# Side-chain replacements in a minibinder against a CVNH domain-containing protein

The target is a CVNH domain-containing protein from Rhodospirillaceae.

Target sequence: MTLNRTAIALAAALTLAPVAARAADGAQVELRCDQDGQPVDLRTCLTESRLEISREGVKTEYRAEDLSSLGDPSQGTMTLTMPRNFSVRAMNGSDSARLSLTVSTPSGRAVHEAEAGRFQYVQFYHCGPDVEFSCREYNYMTGE

Starting binder sequence: MTVEEIKQRFLNNLWLLGDLNRDFGFGLSDEDVESAKKEVADIVRSENDLEKIVKKLIELFKSYGLSKRDIEMYINSVSGLDVRL

The predicted pose of the binder on its target:
Amino acid sequence: MTLNRTAIALAAALTLAPVAARAADGAQVELRCDQDGQPVDLRTCLTESRLEISREGVKTEYRAEDLSSLGDPSQGTMTLTMPRNFSVRAMNGSDSARLSLTVSTPSGRAVHEAEAGRFQYVQFYHCGPDVEFSCREYNYMTGE
Amino acid sequence: MTVEEIKQRFLNNLWLLGDLNRDFGFGLSDEDVESAKKEVADIVRSENDLEKIVKKLIELFKSYGLSKRDIEMYINSVSGLDVRL
Repeated sequence: MTLNRTAIALAAALTLAPVAARAADGAQVELRCDQDGQPVDLRTCLTESRLEISREGVKTEYRAEDLSSLGDPSQGTMTLTMPRNFSVRAMNGSDSARLSLTVSTPSGRAVHEAEAGRFQYVQFYHCGPDVEFSCREYNYMTGE
Repeated sequence: MTVEEIKQRFLNNLWLLGDLNRDFGFGLSDEDVESAKKEVADIVRSENDLEKIVKKLIELFKSYGLSKRDIEMYINSVSGLDVRL
């Protein structure tokens, strides 16, 4: 009899999963700052640097002190939901911390990962799903 | 990355010198920025040895009075190298 209640509880948990599985409205951009293999405040990686975000063609720059308008940088990771057309570009200003960028589809599949040391950039362009033009411009900018 | 890919990064991103000068205070006049861009392009086009390119770029920017930090910032942000002076 007790085994049936355990099975019922698991089924109830699975019933709630469909609401949580709904895809986000756009790509998920994760920025992470790590020092000696441990997450550190994201502002450490943006010291003497900037984060540039474009949303639907409108560019905004964020210095370390501006990151609180986007989320909580103190946990070493910030995740942003992006509209159909966006870009993200950030330079790591830290001597020893490393800045990472992960871009995921709305369903959560990682499609881009990059890491930057001192004064190197992480960046990504996205022009909505499958818009080939912007992906090619991104490749030209980084590979030319 | 190949040397050719790095050379193309420098040639396609000369504009970044002006932006970094403005945003991070390299101390260059607009005239010096334009002059330095031309000299960067000349160095990059004339050399095929990455170490020689980097050395010449460092010497160029030192002649303009850029600090070690500013030189590292320009070279690393454009090329993806990890130059430390």

All structures and binding changes described here are computational predictions, not experimental observations.

## Trial 1: Arg9 to Asn, Phe24 to Tyr, Arg69 to Met, Arg84 to Ile

These four binder replacements sharply decrease predicted affinity relative to the parent, here the starting design. In the parent, Phe24 in helix 1 rests against target Ser49 and Met91, Arg69 in helix 4 forms a salt bridge with target Glu48, and loop residue Arg84 hydrogen-bonds to the backbone of target Asp95. Methionine and isoleucine cannot make those polar contacts, but the variant yields no reliable complex, so the cause is uncertain.

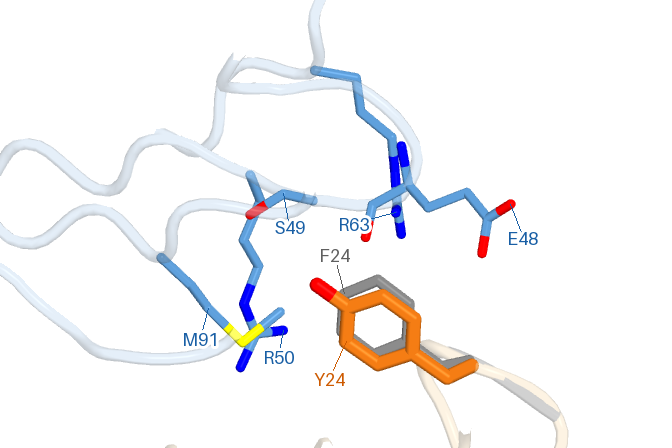
Phe24 to Tyr overlaid on the parent's pose, with the old side chain gray, the new one orange, and target residues including Ser49 and Met91 blue. Throughout, dashed lines are the polar contacts of just the one model drawn; the text counts only contacts that most of the models share.

## Trial 2: Arg9 to Gln, Arg84 to Gln

The double glutamine variant underperforms in silico. Position 9, in helix 1, only grazes the target with either side chain. Gln84 gives up the arginine's hydrogen bond to target Asp95 and its packing against target Arg118, making it the likelier cause.

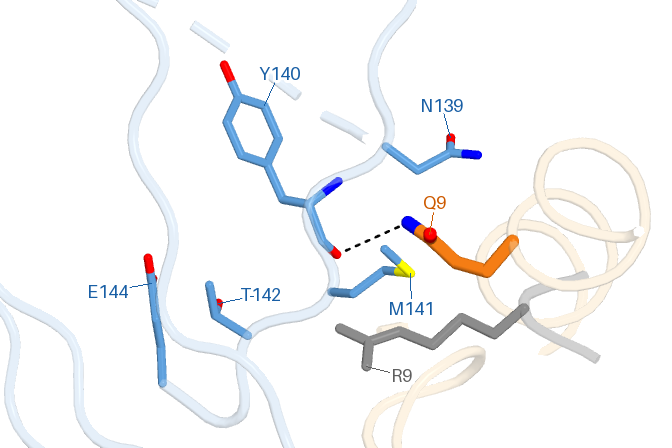
Arg9 to Gln near target Asn139, Tyr140 and Thr142.

## Trial 3: Asn12 to Ile, Leu16 to Tyr, Leu20 to Ile, Leu81 to Ile

With these replacements, predicted affinity increases, and all four are carried forward. In helix 1, Leu16 only skims target Arg89 and Tyr121, whereas Tyr16 hydrogen-bonds to target Tyr121 and lies against it and target Tyr140 and Met141. A ring tipped with a hydroxyl plausibly suits this aromatic patch, although its contribution is not isolated. Ile12 and Ile20 make marginal contact, and loop residue Ile81 keeps the backbone hydrogen bond to target Gln120.

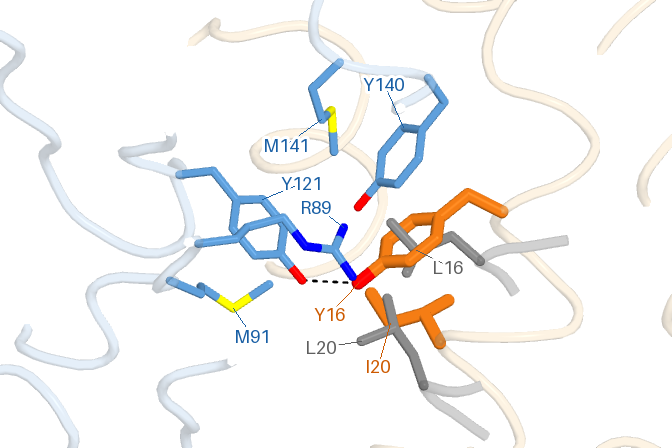
Leu16 to Tyr and Leu20 to Ile beside target Met91, Tyr121, Tyr140 and Met141.

## Trial 4: Arg9 to Lys, Leu17 to Ile

This conservative pair in helix 1 is predicted to be advantageous, and the variant becomes the parent. Neither position holds a consistent target contact before or after, so direct contacts do not explain the gain. Elsewhere, binder Asp23 and Phe24 gain packing against target Arg50 and Ser49, respectively, and binder Arg69 gains a hydrogen bond to the backbone of target Thr47. Binder Ser77 and Gly80 lose backbone hydrogen bonds to the target.

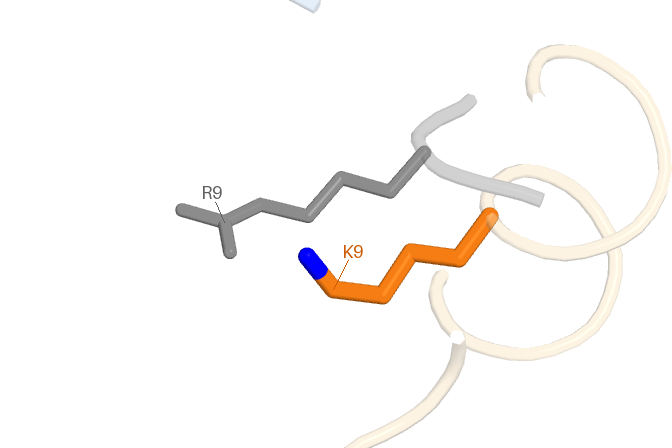
Arg9 to Lys, with no target residue near enough to be drawn.

## Trial 5: Trp15 to Leu, Tyr16 to Pro, Met73 to Lys, Val83 to Ala

Together these replacements are predicted to be severely damaging. Pro16 contacts target Tyr140 but loses the hydrogen bond to target Tyr121, and proline may distort helix 1. In helix 4, Lys73 trades methionine's packing against target Met91 for a salt bridge with target Glu48, while binder Asp23 loses its salt bridge with target Arg50. The new charge pair apparently does not repay these losses.

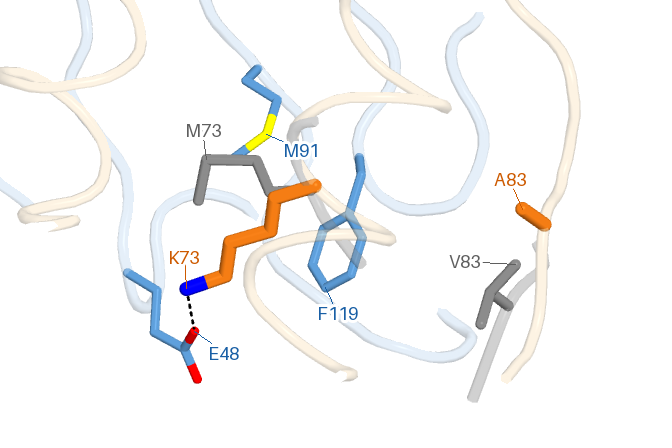
Met73 to Lys and Val83 to Ala, with target Glu48, Met91 and Phe119.

## Trial 6: Asp19 to Met, Asp23 to Gln, Phe24 to Glu, Ser77 to Val

Predicted affinity decreases steeply for this variant, which cannot be placed on the target with confidence. Gln23 lacks the charge that pairs with target Arg50, and Glu24 puts a carboxylate where a ring lay against target Ser49, Arg50 and Met91. Burying that charge could be costly.

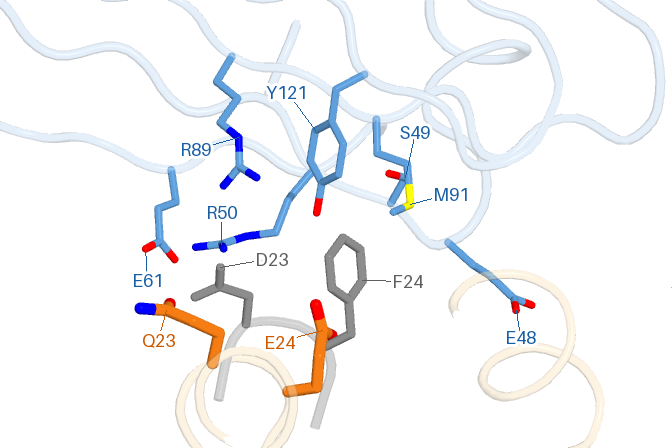
Phe24 to Glu and Asp23 to Gln on the parent's pose, near target Ser49, Arg50 and Met91.

## Trial 7: Trp15 to Met, Arg69 to Thr

This pair greatly underperforms in silico, leaving the binding mode unresolved. Trp15 has no persistent target contact in the parent, whereas Arg69 pairs with target Glu48 and hydrogen-bonds to the backbones of target Thr47 and Gly93. Short, neutral threonine probably cannot sustain this network.

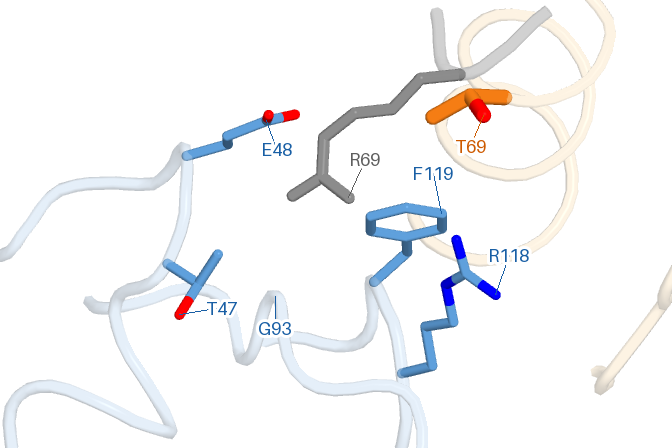
Arg69 to Thr near target Thr47, Glu48, Gly93 and Phe119.

## Trial 8: Asp23 to Ser, Glu72 to Lys

Replacing both acids causes a large decrease in predicted affinity, and no dependable complex emerges. In the parent, Asp23 pairs with target Arg50, and Glu72 in helix 4 with target Arg118. Both salt bridges are presumably lost, and Lys72 may also repel that second arginine.

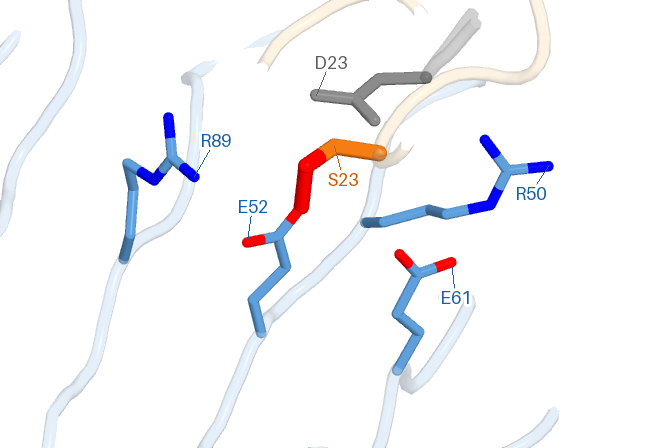
Asp23 to Ser near target Arg50, Glu52 and Arg89.

## Trial 9: Ile12 to Met, Met73 to Tyr

The combination is predicted to be highly damaging. Ile12 makes no regular target contact in the parent, but Met73 nestles against target Met91 and Phe119. A rigid tyrosine may fit poorly where flexible methionine sat, although no trustworthy model of the complex is available to show it.

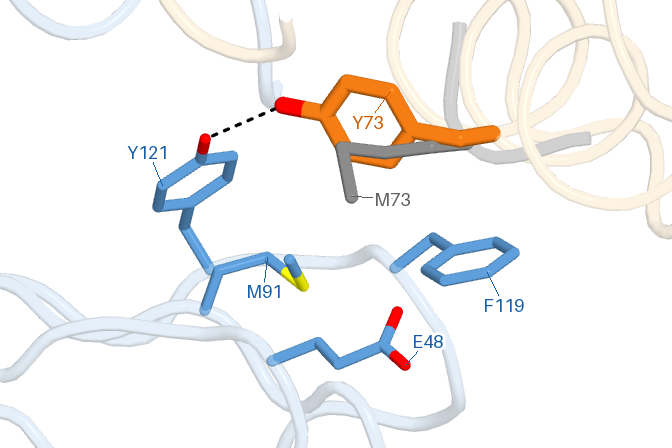
Met73 to Tyr beside target Met91, Phe119 and Tyr121.

## Trial 10: Phe24 to Lys, Met73 to Gln, Asn76 to Ser, Asp82 to Gln

In silico, this variant underperforms by a wide margin and finds no convincing placement. Both hydrophobic residues that meet target Met91 become polar. In the parent, Asn76 in helix 4 also hydrogen-bonds to target Gln120 and the backbone of target Arg118, whose side chain pairs with binder loop residue Asp82. Any of the four replacements could contribute.

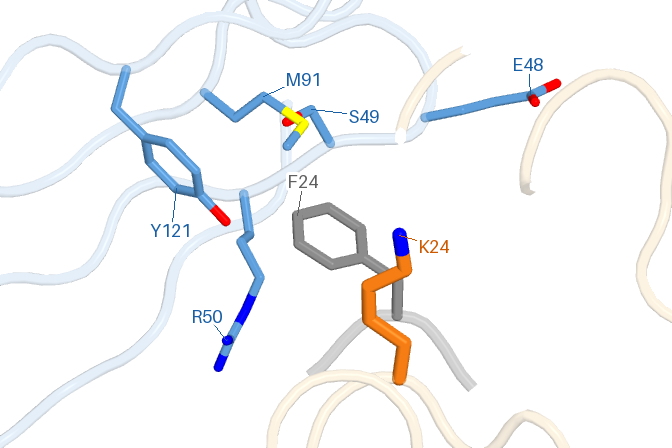
Phe24 to Lys on the parent's pose, near target Ser49, Arg50 and Met91.

## Trial 11: Asp19 to His, Phe24 to Thr

These two helix 1 replacements markedly decrease predicted affinity, and the bound arrangement is uncertain. Asp19 has no stable target contact in the parent, so the likelier cause is threonine's inability to cover the surface that the Phe24 ring spans.

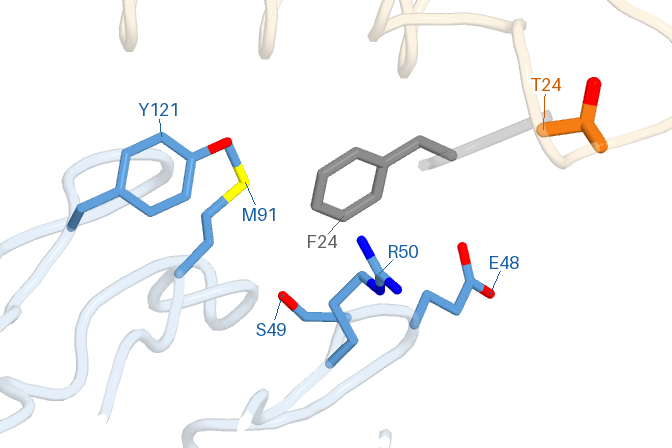
Phe24 to Thr on the parent's pose, beside target Ser49, Arg50 and Met91.

## Trial 12: Asp19 to Lys, Arg84 to Asp

The two charge reversals are predicted to be damaging. Lys19 gains a salt bridge with target Glu52 but sits near the like charges of target Lys59 and Arg89. Asp84 loses the arginine's contacts with target Asp95 and Arg118, forming no lasting pair with the latter despite its opposite charge. Repulsion and lost loop contacts may outweigh the new bridge.

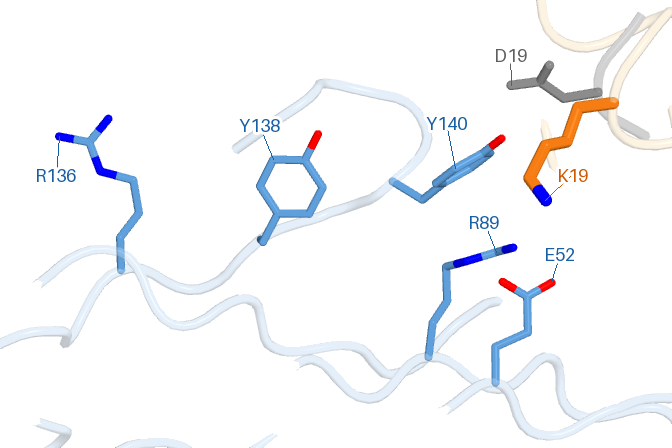
Asp19 to Lys near target Glu52 and Arg89.

## Trial 13: Arg69 to Met, Asp82 to Gln

Removing these two charges strongly decreases predicted affinity. Met69 still lies against target Phe119 but lacks the polar links to target Thr47, Glu48 and Gly93. Gln82 exchanges a salt bridge with target Arg118 for a hydrogen bond to its backbone. The binder shifts, and its Glu72 also loses its bridge to that arginine, suggesting that the charge pairs help set the orientation.

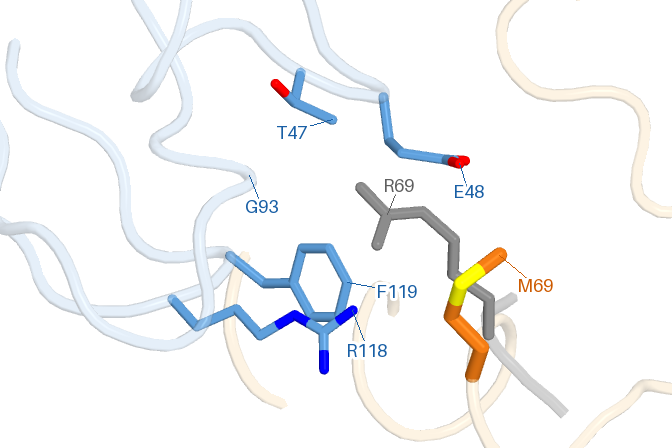
Arg69 to Met near target Thr47, Glu48, Arg118 and Phe119.

## Trial 14: Phe24 to Met, Glu72 to Asp, Val83 to His, Arg84 to Met

This set underperforms heavily in silico and gives no well-defined complex. Met24 stays hydrophobic but lacks the ring, the shorter Asp72 may not reach target Arg118, and Met84 cannot donate a side-chain hydrogen bond to target Asp95. Val83 is peripheral in the parent. Shape and length may matter alongside chemical class.

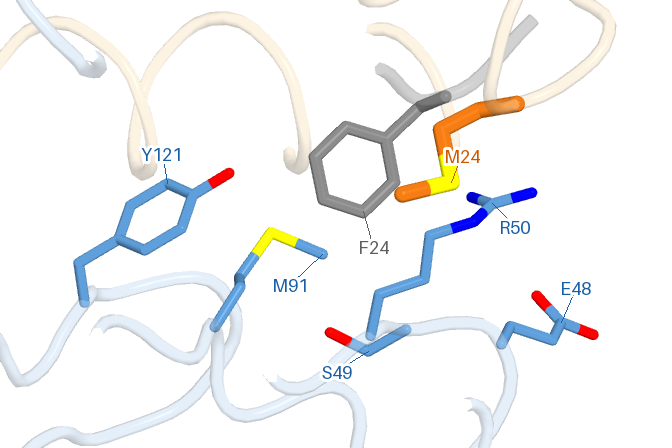
Phe24 to Met beside target Ser49, Arg50 and Met91.

## Trial 15: Asp23 to Trp, Glu72 to Gln, Asn76 to Gln, Arg84 to Asn

A large decrease in predicted affinity accompanies these replacements, without a credible bound structure. The acids at 23 and 72 that pair with target Arg50 and Arg118 become neutral, and the hydrogen-bonding side chains at 76 and 84 change length. Their effects cannot be separated.

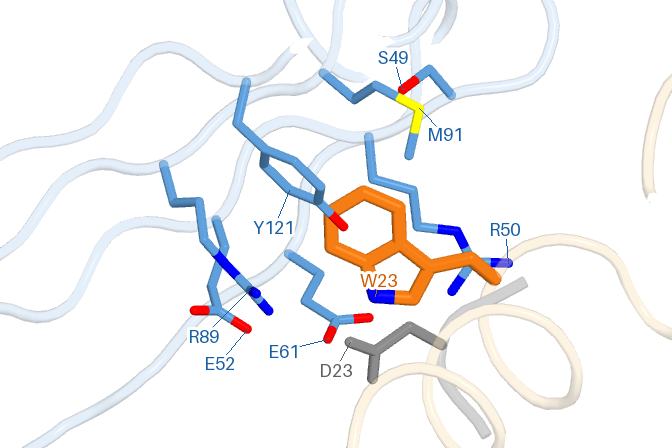
Asp23 to Trp near target Arg50, Glu52 and Arg89.

## Trial 16: Asp23 to Tyr, Arg69 to Val, Glu72 to Trp, Met73 to Arg

These four replacements are predicted to be very damaging. They remove salt-bridge partners of target Arg50, Glu48 and Arg118 and put a charge where methionine met target Met91 and Phe119. Lost complementarity is a plausible cause, though the variant's position on the target is undetermined.

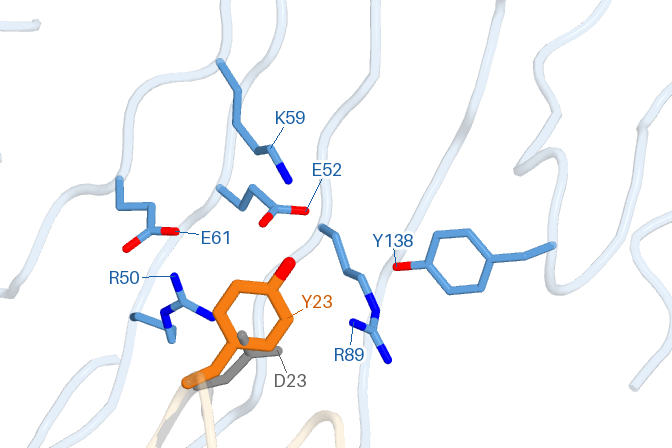
Asp23 to Tyr on the parent's pose, near target Arg50, Glu52 and Glu61.

## Trial 17: Asp19 to Tyr, Arg84 to Gln

For this pair, predicted affinity decreases sharply. Tyr19 adds a hydrogen bond to target Glu52, but Gln84 loses the bond to target Asp95 and merely brushes target Arg118. Binder Phe24 and Arg69 also shed contacts, and gains at binder Ser77 apparently do not compensate.

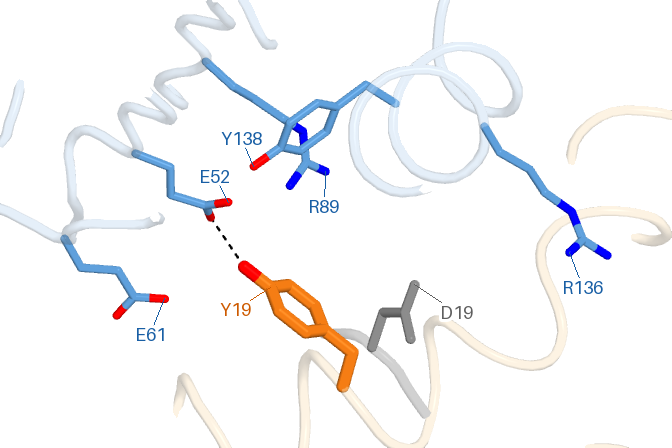
Asp19 to Tyr near target Glu52, Arg89 and Tyr138.

## Trial 18: Phe24 to Thr, Arg84 to Tyr

This variant substantially underperforms the parent in silico. Thr24 keeps only a glancing contact with target Arg50, losing the ring's packing. Tyr84 lies against target Arg118 and hydrogen-bonds to it, but no longer bonds to target Asp95. Both losses may contribute.

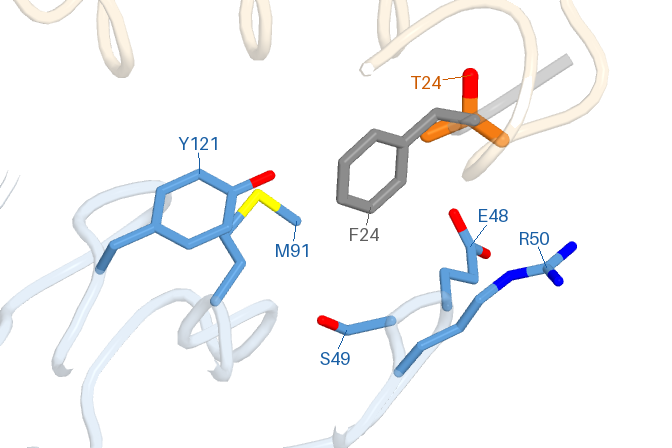
Phe24 to Thr near target Ser49, Arg50 and Met91.

## The final design and what the target favors

The best design is the trial 4 variant, which far outperforms the start in silico and has a confidently predicted interface. It carries Arg9 to Lys, Asn12 to Ile, Leu16 to Tyr, Leu17 to Ile, Leu20 to Ile and Leu81 to Ile.

Final binder sequence: MTVEEIKQKFLINLWYIGDINRDFGFGLSDEDVESAKKEVADIVRSENDLEKIVKKLIELFKSYGLSKRDIEMYINSVSGIDVRL

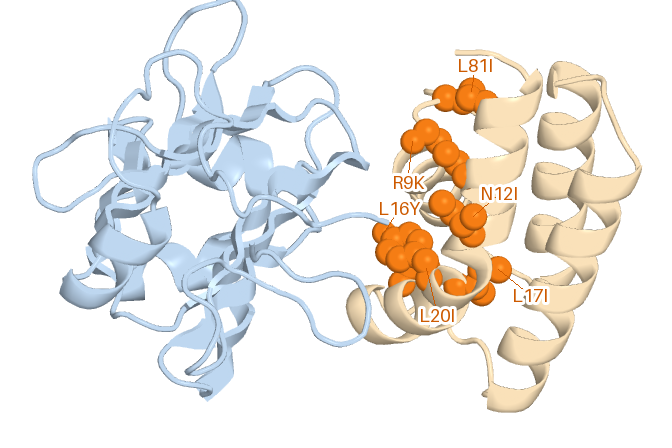
The final complex, with the target pale blue, the binder pale orange, and side chains that differ from the start as orange spheres.

The predictions favor a hydrophobic center, with binder Phe24 and Met73 against target Met91, and Met73 also against target Phe119. Beside them, a hydrogen-bonding aromatic residue, binder Tyr16, meets target Tyr121.

Around this center they favor matched charges: acids at binder 23 for target Arg50 and at binder 72 and 82 for target Arg118, and arginine at binder 69 for target Glu48 and the nearby backbone. Binder Asn76 supplies hydrogen bonds to target Arg118 and Gln120, and binder Arg84 to target Asp95.

Every variant replacing binder Asp23, Phe24, Arg69, Glu72, Met73 or Arg84 underperforms in silico, although none of these is changed alone. The predictions therefore argue against making the center polar, neutralizing or reversing the paired charges, or trading Arg84 for a new contact at position 19. The predicted gains come from sets of replacements at positions whose side chains initially have little or no contact with the target.